Client: The target is a bacterial type II toxin-antitoxin system RelE/ParE family toxin.

Target sequence: MKFLTTRQQRTVLDTVDEQLKYEPLVETRNRKPMEPNSLATWELRIGNLRVYYDVEENTVSVVYIQAVGIKNRNRVRIGEEEIEL

Starting minibinder sequence: SEEDVREVLRLLSEAERAVEEGDVARVRELVEEIHEVQKRARFSRRFLLKSLERLIDIKSKLGGKLSIPFVLPPNQ

The predicted pose of the binder on its target:
Amino acid sequence: MKFLTTRQQRTVLDTVDEQLKYEPLVETRNRKPMEPNSLATWELRIGNLRVYYDVEENTVSVVYIQAVGIKNRNRVRIGEEEIEL
Amino acid sequence: SEEDVREVLRLLSEAERAVEEGDVARVRELVEEIHEVQKRARFSRRFLLKSLERLIDIKSKLGGKLSIPFVLPPNQ
């Protein structure tokens, strides 16, 4: 059983393509820095979907997608785990 | 190059098969190999996004955290 539906996967791909190609380290309504934690330093919000990412800035910027989750109230489900961020 | 594209596609297919076999260790190795090719070769943004789509699907089937190295070219 897949964690994300095909529609949700498409939405993540389109949003990552659109929003993380422009200054992924700049806070916007949908891109927020996170408090220190073991998951990621940035959160991209897509409705109830959450994309957690890091950026490695050298001569080429590399975006690492650390997790994709689904928010339900105060918790985010990542795969088969739920965490409170 | 065309050879690099074929290599990534081959590795993706192998990873998808390994998922069906439940071989998590093999999937991790193959994903790392794909990432290494992506670092040393240049691919179109479109190909990288198509590869990411398959990688997300692979990781989604394994459960747990999805950590997917993804090279994002500089954008102007």

Consultant: All the structures and effects discussed here come from computation, not from experimental measurement.

Client: What does L49H do in the binder's third helix?

Consultant: It is predicted to diminish binding sharply. Binder Leu49 rests against target Asp17, and with histidine there is no reliably placed complex. A polar ring may fit this spot less well than leucine. The starting sequence remains the template, the best design so far and the basis for the next.

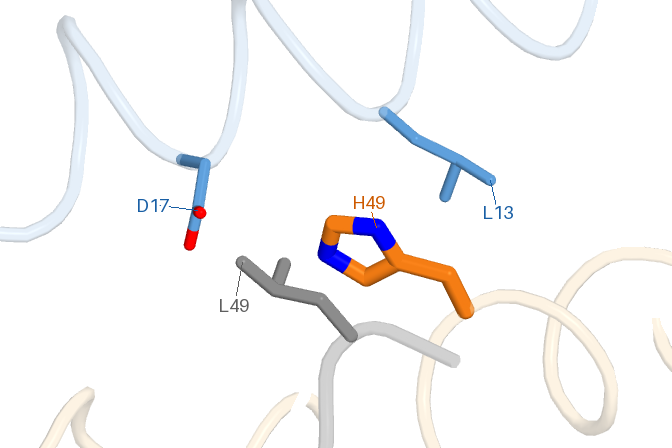
L49H beside target Leu13 and Asp17, with the old side chain gray, the new one orange and target residues blue. The close-ups each come from a single predicted structure, whose polar contacts are dashed; the text goes by what most predictions agree on, which may be fewer bonds.

Client: How about L52P, in the same helix?

Consultant: That is computed to be highly unfavorable. Binder Leu52 makes hydrophobic contact with target Leu13 and Ile65, while the proline design has no dependable pose. Proline lacks the backbone NH that a helix uses for hydrogen bonding, so it probably distorts the helix besides removing that packing.

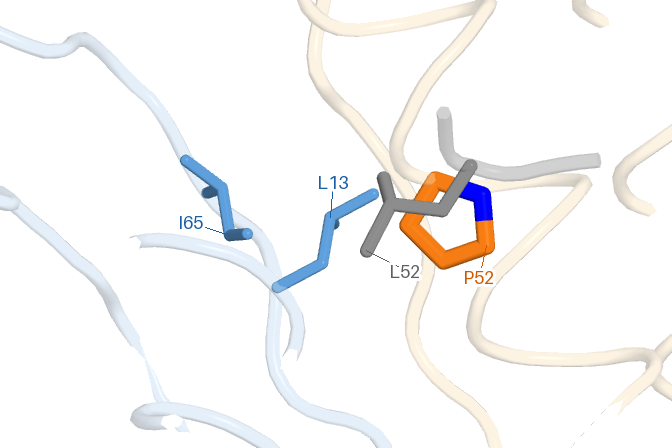
L52P with target Leu13 and Ile65.

Client: And L72A, in the loop after the binder's strand?

Consultant: This design is expected to be a much weaker binder. Its original leucine reaches target Leu20, Lys21 and Val63. With alanine, the binder's placement becomes uncertain, plausibly because a methyl group is too small to cover that patch.

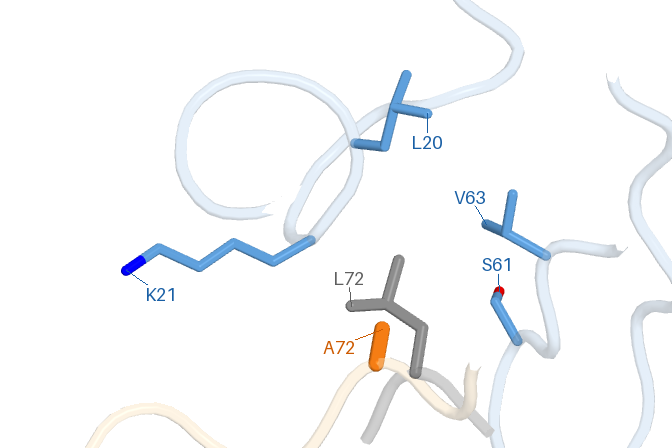
L72A with target Leu20, Lys21, Ser61 and Val63.

Client: What happens with R45T, in the third helix?

Consultant: The substitution is computed to be unfavorable. Binder Arg45 forms a salt bridge with target Asp17, hydrogen-bonds to its backbone and lies against target Lys21. Short, uncharged threonine probably cannot replace these interactions, though its pose is too uncertain to show what remains.

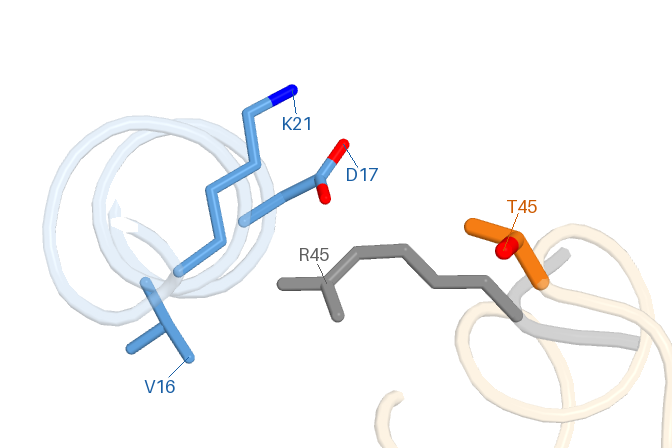
R45T laid onto the earlier design's pose, with target Val16, Asp17 and Lys21.

Client: What about S51V, also in that helix?

Consultant: It is predicted to boost binding, and this design becomes the template. The contacts do not explain why: neither serine nor valine touches the target consistently, and binder Leu72 even loses its contact with target Leu20. An effect on the binder's own packing is possible, but that is conjecture.

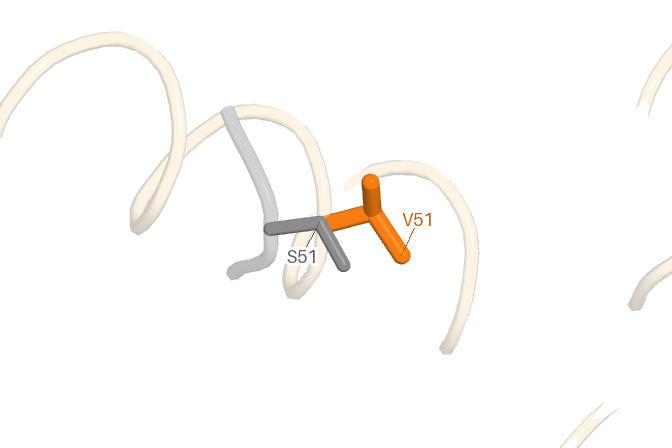
S51V, with no target residue near enough to be drawn.

Client: How does L52Q+S67M fare?

Consultant: A far weaker binder is expected. In the template, the binder's helical Leu52 touches target Leu13, and its loop residue Ser67 hydrogen-bonds to target Gln66. The new design has no trustworthy pose. Glutamine brings polarity to a hydrophobic contact and methionine removes a hydroxyl, so either or both could be responsible.

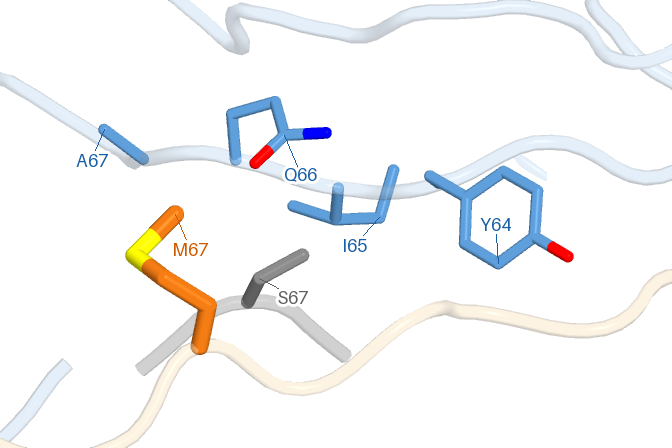
S67M with target Tyr64, Ile65, Gln66 and Ala67.

Client: And F70Y, on the binder's strand?

Consultant: Predicted binding is about the same, so the template keeps phenylalanine. Both residues sit against target Val16 and form a backbone hydrogen bond with target Val63. The added hydroxyl finds no steady partner in this design.

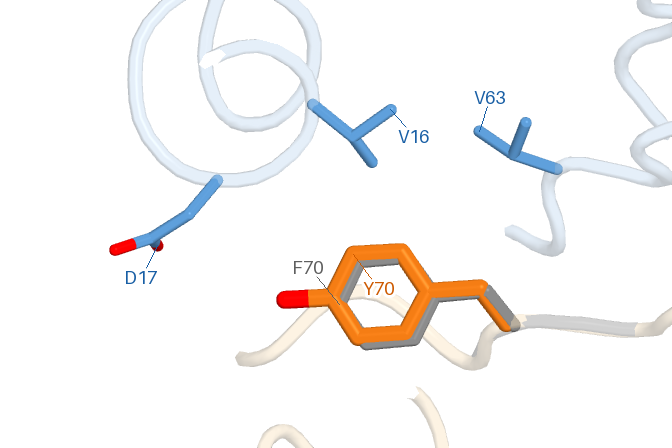
F70Y with target Val16, Asp17 and Val63.

Client: What does S60F do near the end of the third helix?

Consultant: It is predicted to diminish binding. Binder Ser60 hydrogen-bonds to target Gln9 and to the backbone of target Phe3 and Leu4. Phenylalanine touches those residues and target Val68, but forms none of the hydrogen bonds. Binder Asp57 also loses its bond to target Gln9, and binder Lys61 its contact with target Lys2. Extra packing seems a poor exchange for this polar network.

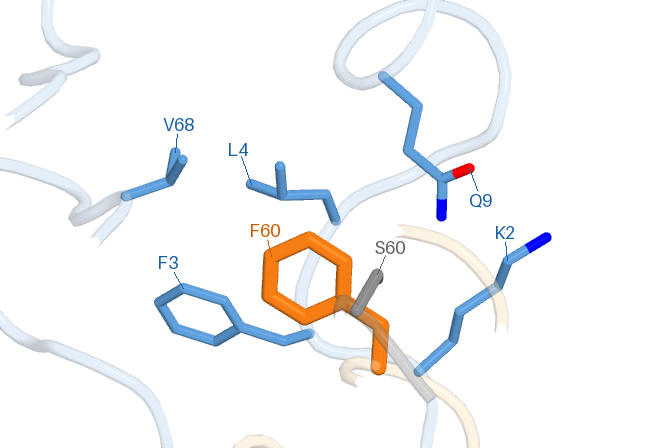
S60F with target Lys2, Phe3, Leu4, Gln9 and Val68.

Client: What is the prediction for F70R?

Consultant: It is computed to be strongly unfavorable. Binder Phe70 covers target Val16 while its backbone pairs with target Val63, and arginine leaves no well-defined complex. A flexible, charged side chain probably cannot stand in for the ring on this hydrophobic surface, even with target Asp17 nearby.

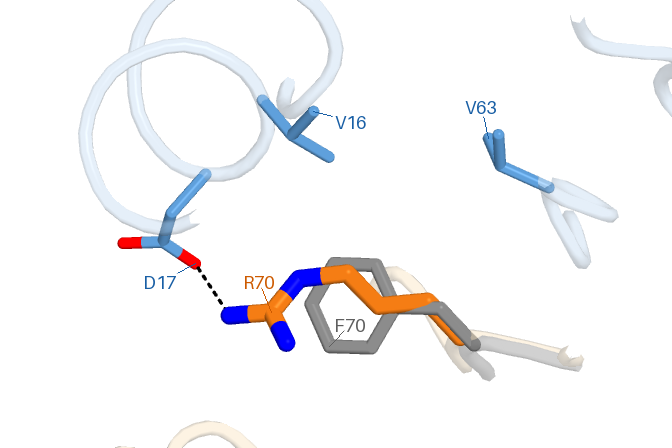
F70R with target Val16, Asp17 and Val63.

Client: And S60K?

Consultant: That design is expected to be a much weaker binder, and it cannot be placed reliably. Lysine is polar, but probably too long for the space where binder Ser60 bonds to target Phe3, Leu4 and Gln9. Together with phenylalanine, it suggests that this position needs a small hydrogen-bonding residue.

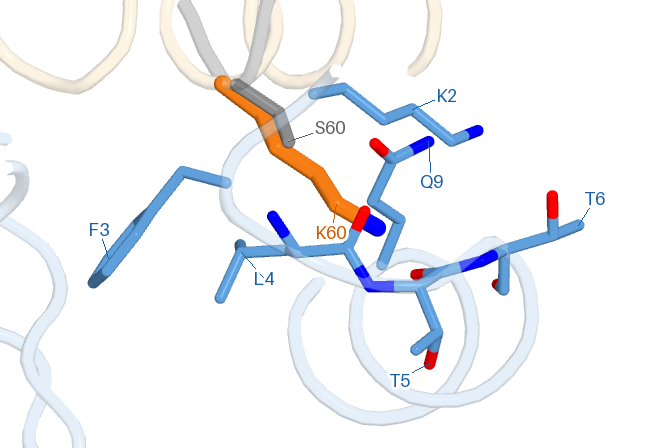
S60K laid onto the earlier design's pose, with target Lys2, Phe3, Leu4, Thr5, Thr6 and Gln9.

Client: What about K59L+K61R, on either side of that serine?

Consultant: The pair is predicted to boost binding greatly, and both join S51V in the template. Binder Lys59 hydrogen-bonds to the backbone of target Gln66 and touches target Ala67, whereas leucine lies against target Val68. Binder Arg61 keeps the contact with target Lys2, despite their like charges.

The following loop gains backbone hydrogen bonds: binder Gly63 to target Gly79, binder Gly64 to target Val68, and binder Leu66 to target Gln66. This closer pairing may outweigh the loss of a hydrogen bond between binder His35 and target Tyr64. Neither substitution can be credited alone.

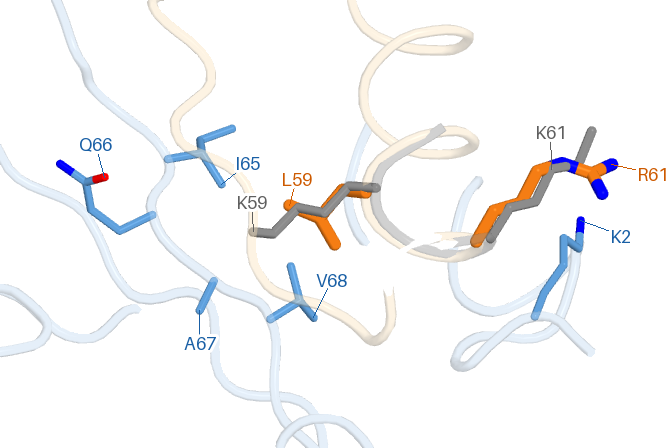
K59L+K61R with target Lys2, Ile65, Gln66, Ala67 and Val68.

Client: How does D57L, in the third helix, compare?

Consultant: It is computed to be roughly neutral, and the template stays. Binder Asp57 has a salt bridge to target Lys2 and a hydrogen bond to target Gln9, while leucine only grazes them. Binder Arg61, however, no longer holds its positive charge close to target Lys2, which may offset the loss.

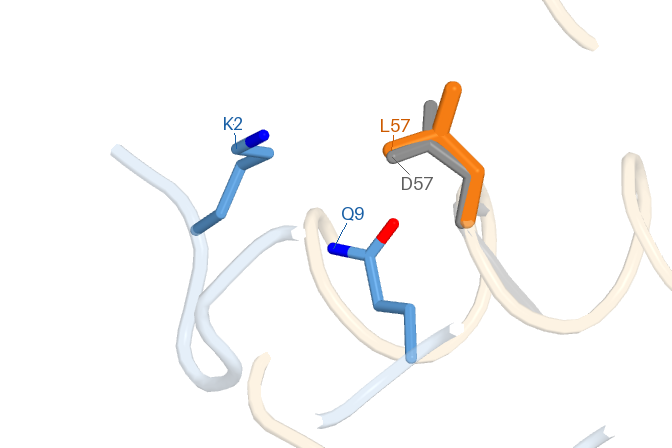
D57L with target Lys2 and Gln9.

Client: And G64I, in the loop after that helix?

Consultant: A weaker binder is expected. Binder Gly64 pairs with the backbone of target Val68, but isoleucine has no lasting target contact, and the bond from binder Gly63 to target Gly79 disappears too. New contacts of binder His35 with target Tyr64 and binder Lys65 with target Leu39 apparently do not compensate. A branched residue may resist the loop shape that glycine allows.

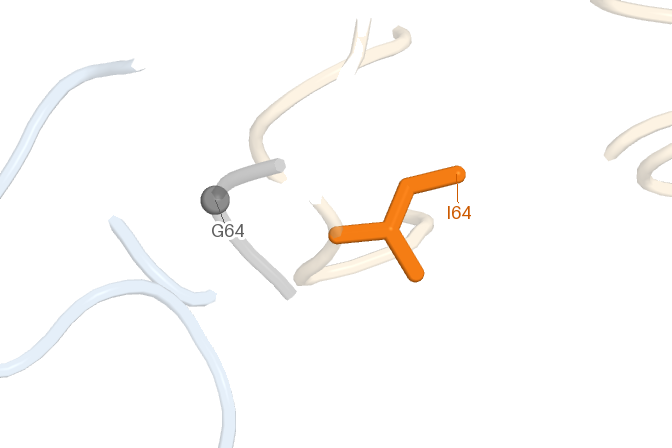
G64I with the old binder laid onto the new pose and no target residue near enough to be drawn.

Client: What about G63W, next to it?

Consultant: This is computed to be unfavorable. Binder Gly63 bonds to the backbone of target Gly79. Tryptophan instead bonds to the backbone of target Met1 and touches target Met1, Lys2, Phe3 and Glu80. Binder His35 also gains packing and a hydrogen bond with target Tyr64, and binder Ile68 gains packing with target Ile65. The original backbone pairing may be worth more than all these additions.

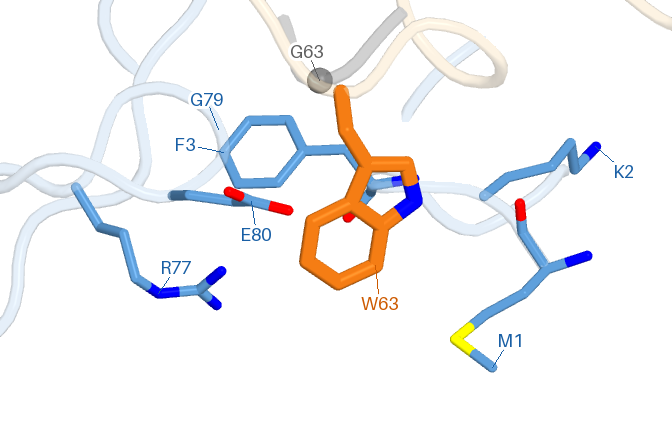
G63W with target Met1, Lys2, Phe3, Arg77, Gly79 and Glu80.

Client: What does D57E do?

Consultant: It is predicted to leave binding essentially unchanged and is not carried forward. Glutamate preserves the salt bridge to target Lys2 and the hydrogen bond to target Gln9, while binder Arg61 loses contact with that lysine. Since leucine is tolerated too, the charge at binder position 57 seems dispensable.

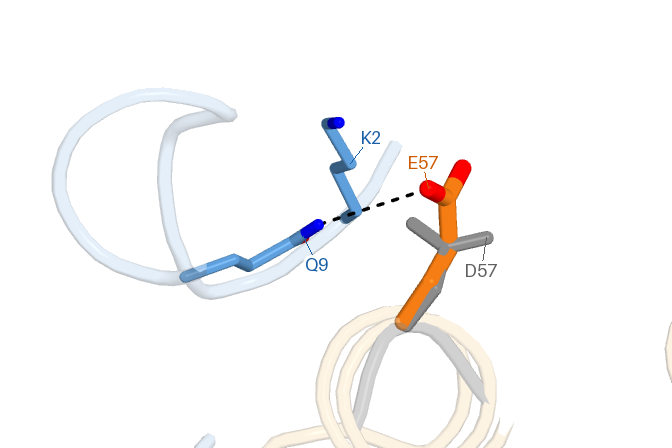
D57E with target Lys2 and Gln9.

Client: And I56Y+I68M?

Consultant: Together they are predicted to diminish binding severely. Binder Ile56, in the third helix, nestles against target Gln9 and Leu13, and binder Ile68, on the strand, pairs with the backbone of target Ile65. No convincing complex emerges after the change. Tyrosine may crowd the helix contact, or methionine may support the strand less well, but their effects cannot be separated.

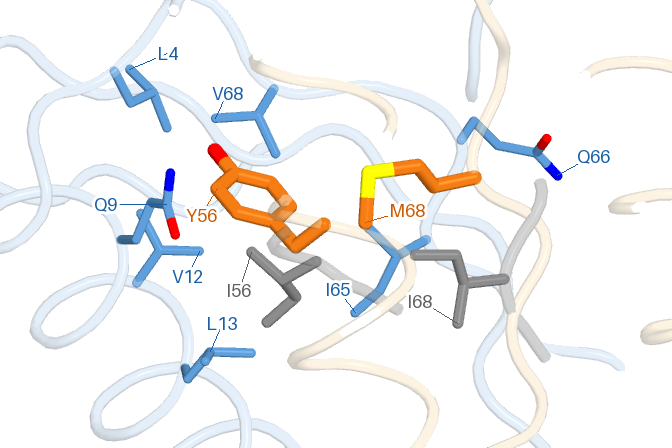
I56Y+I68M with target Leu4, Gln9, Val12, Leu13, Ile65, Gln66 and Val68.

Client: What does F70Y do on the current template?

Consultant: Here it is expected to give a stronger binder, and it enters the template. Binder Tyr70 keeps phenylalanine's backbone bond to target Val63, and adds packing against target Val16 and a hydrogen bond to target Asp17. Binder His35 also gains packing and a hydrogen bond with target Tyr64, and binder Lys65 meets target Ala67. The same substitution is neutral without K59L+K61R, so that pair may seat the binder in a way that lets the hydroxyl reach a partner.

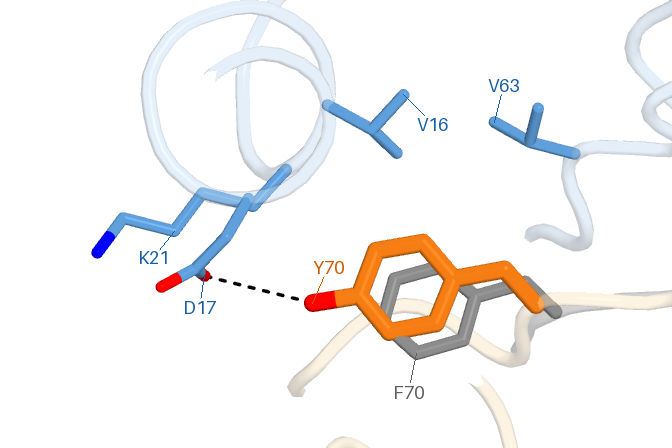
F70Y with target Val16, Asp17, Lys21 and Val63.

Client: How about H35A+L72I?

Consultant: The combination is computed to be about neutral, so the template stands. In the binder's second helix, His35 touches target Val62 and hydrogen-bonds to target Tyr64, while alanine only brushes that tyrosine. Binder Ile72 keeps leucine's contacts with target Lys21, Pro24, Ser61 and Val63.

Other shifts may compensate for the lost histidine. Binder Lys39 gains a salt bridge to target Glu56 and contact with target Val62, binder Ile56 reaches target Val12, and the charge of binder Arg61 is no longer close to target Lys2.

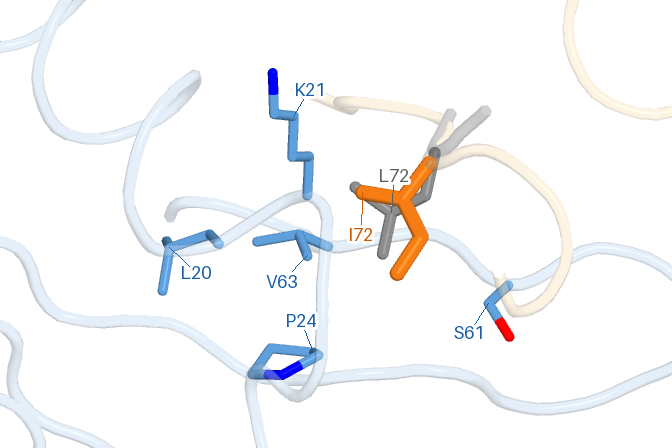
L72I with target Leu20, Lys21, Pro24, Ser61 and Val63.

Client: Which design is best overall?

Consultant: The one carrying S51V+K59L+K61R+F70Y. It is expected to be a much stronger binder than the starting design, and its interface is predicted with confidence.

Its sequence is: SEEDVREVLRLLSEAERAVEEGDVARVRELVEEIHEVQKRARFSRRFLLKVLERLIDILSRLGGKLSIPYVLPPNQ

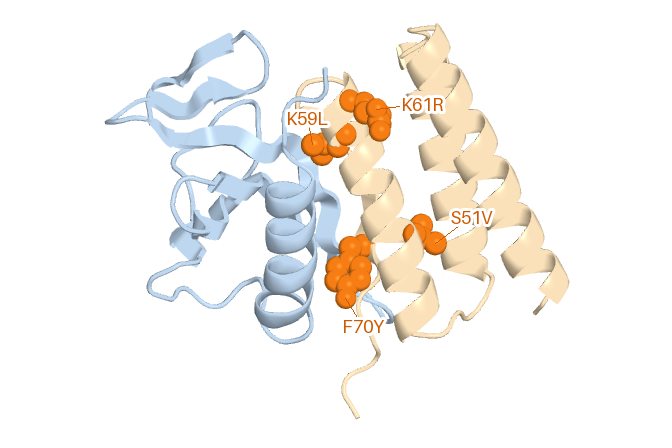
The whole final complex, with the target pale blue, the binder pale orange and side chains that differ from the start as orange spheres.

Client: So what does this target want from a binder?

Consultant: The predictions favor a helix lying along target Gln9, Leu13 and Asp17, followed by a loop and strand that pair with the target's backbone from Ser61 to Val68.

On the binder's helix, they favor aliphatic side chains at 49, 52 and probably 56, arginine at 45 facing target Asp17, and a small hydrogen-bonding serine at 60. Leu59 and Arg61 are favored as a pair, and Val51 helps without steady target contact. Beyond the helix, the binder does best with glycines at 63 and 64, a large aliphatic residue at 72, and an aromatic ring at 70, preferably tyrosine when it can reach target Asp17. Binder position 57 is tolerant, as is 35 when changed alongside L72I.

The predictions argue against proline in the binder's contact helix, polar or charged replacements at its hydrophobic contacts, short side chains at 45 or 72, and bulk at 60, 63 or 64, where added packing does not appear to repay the lost hydrogen bonds.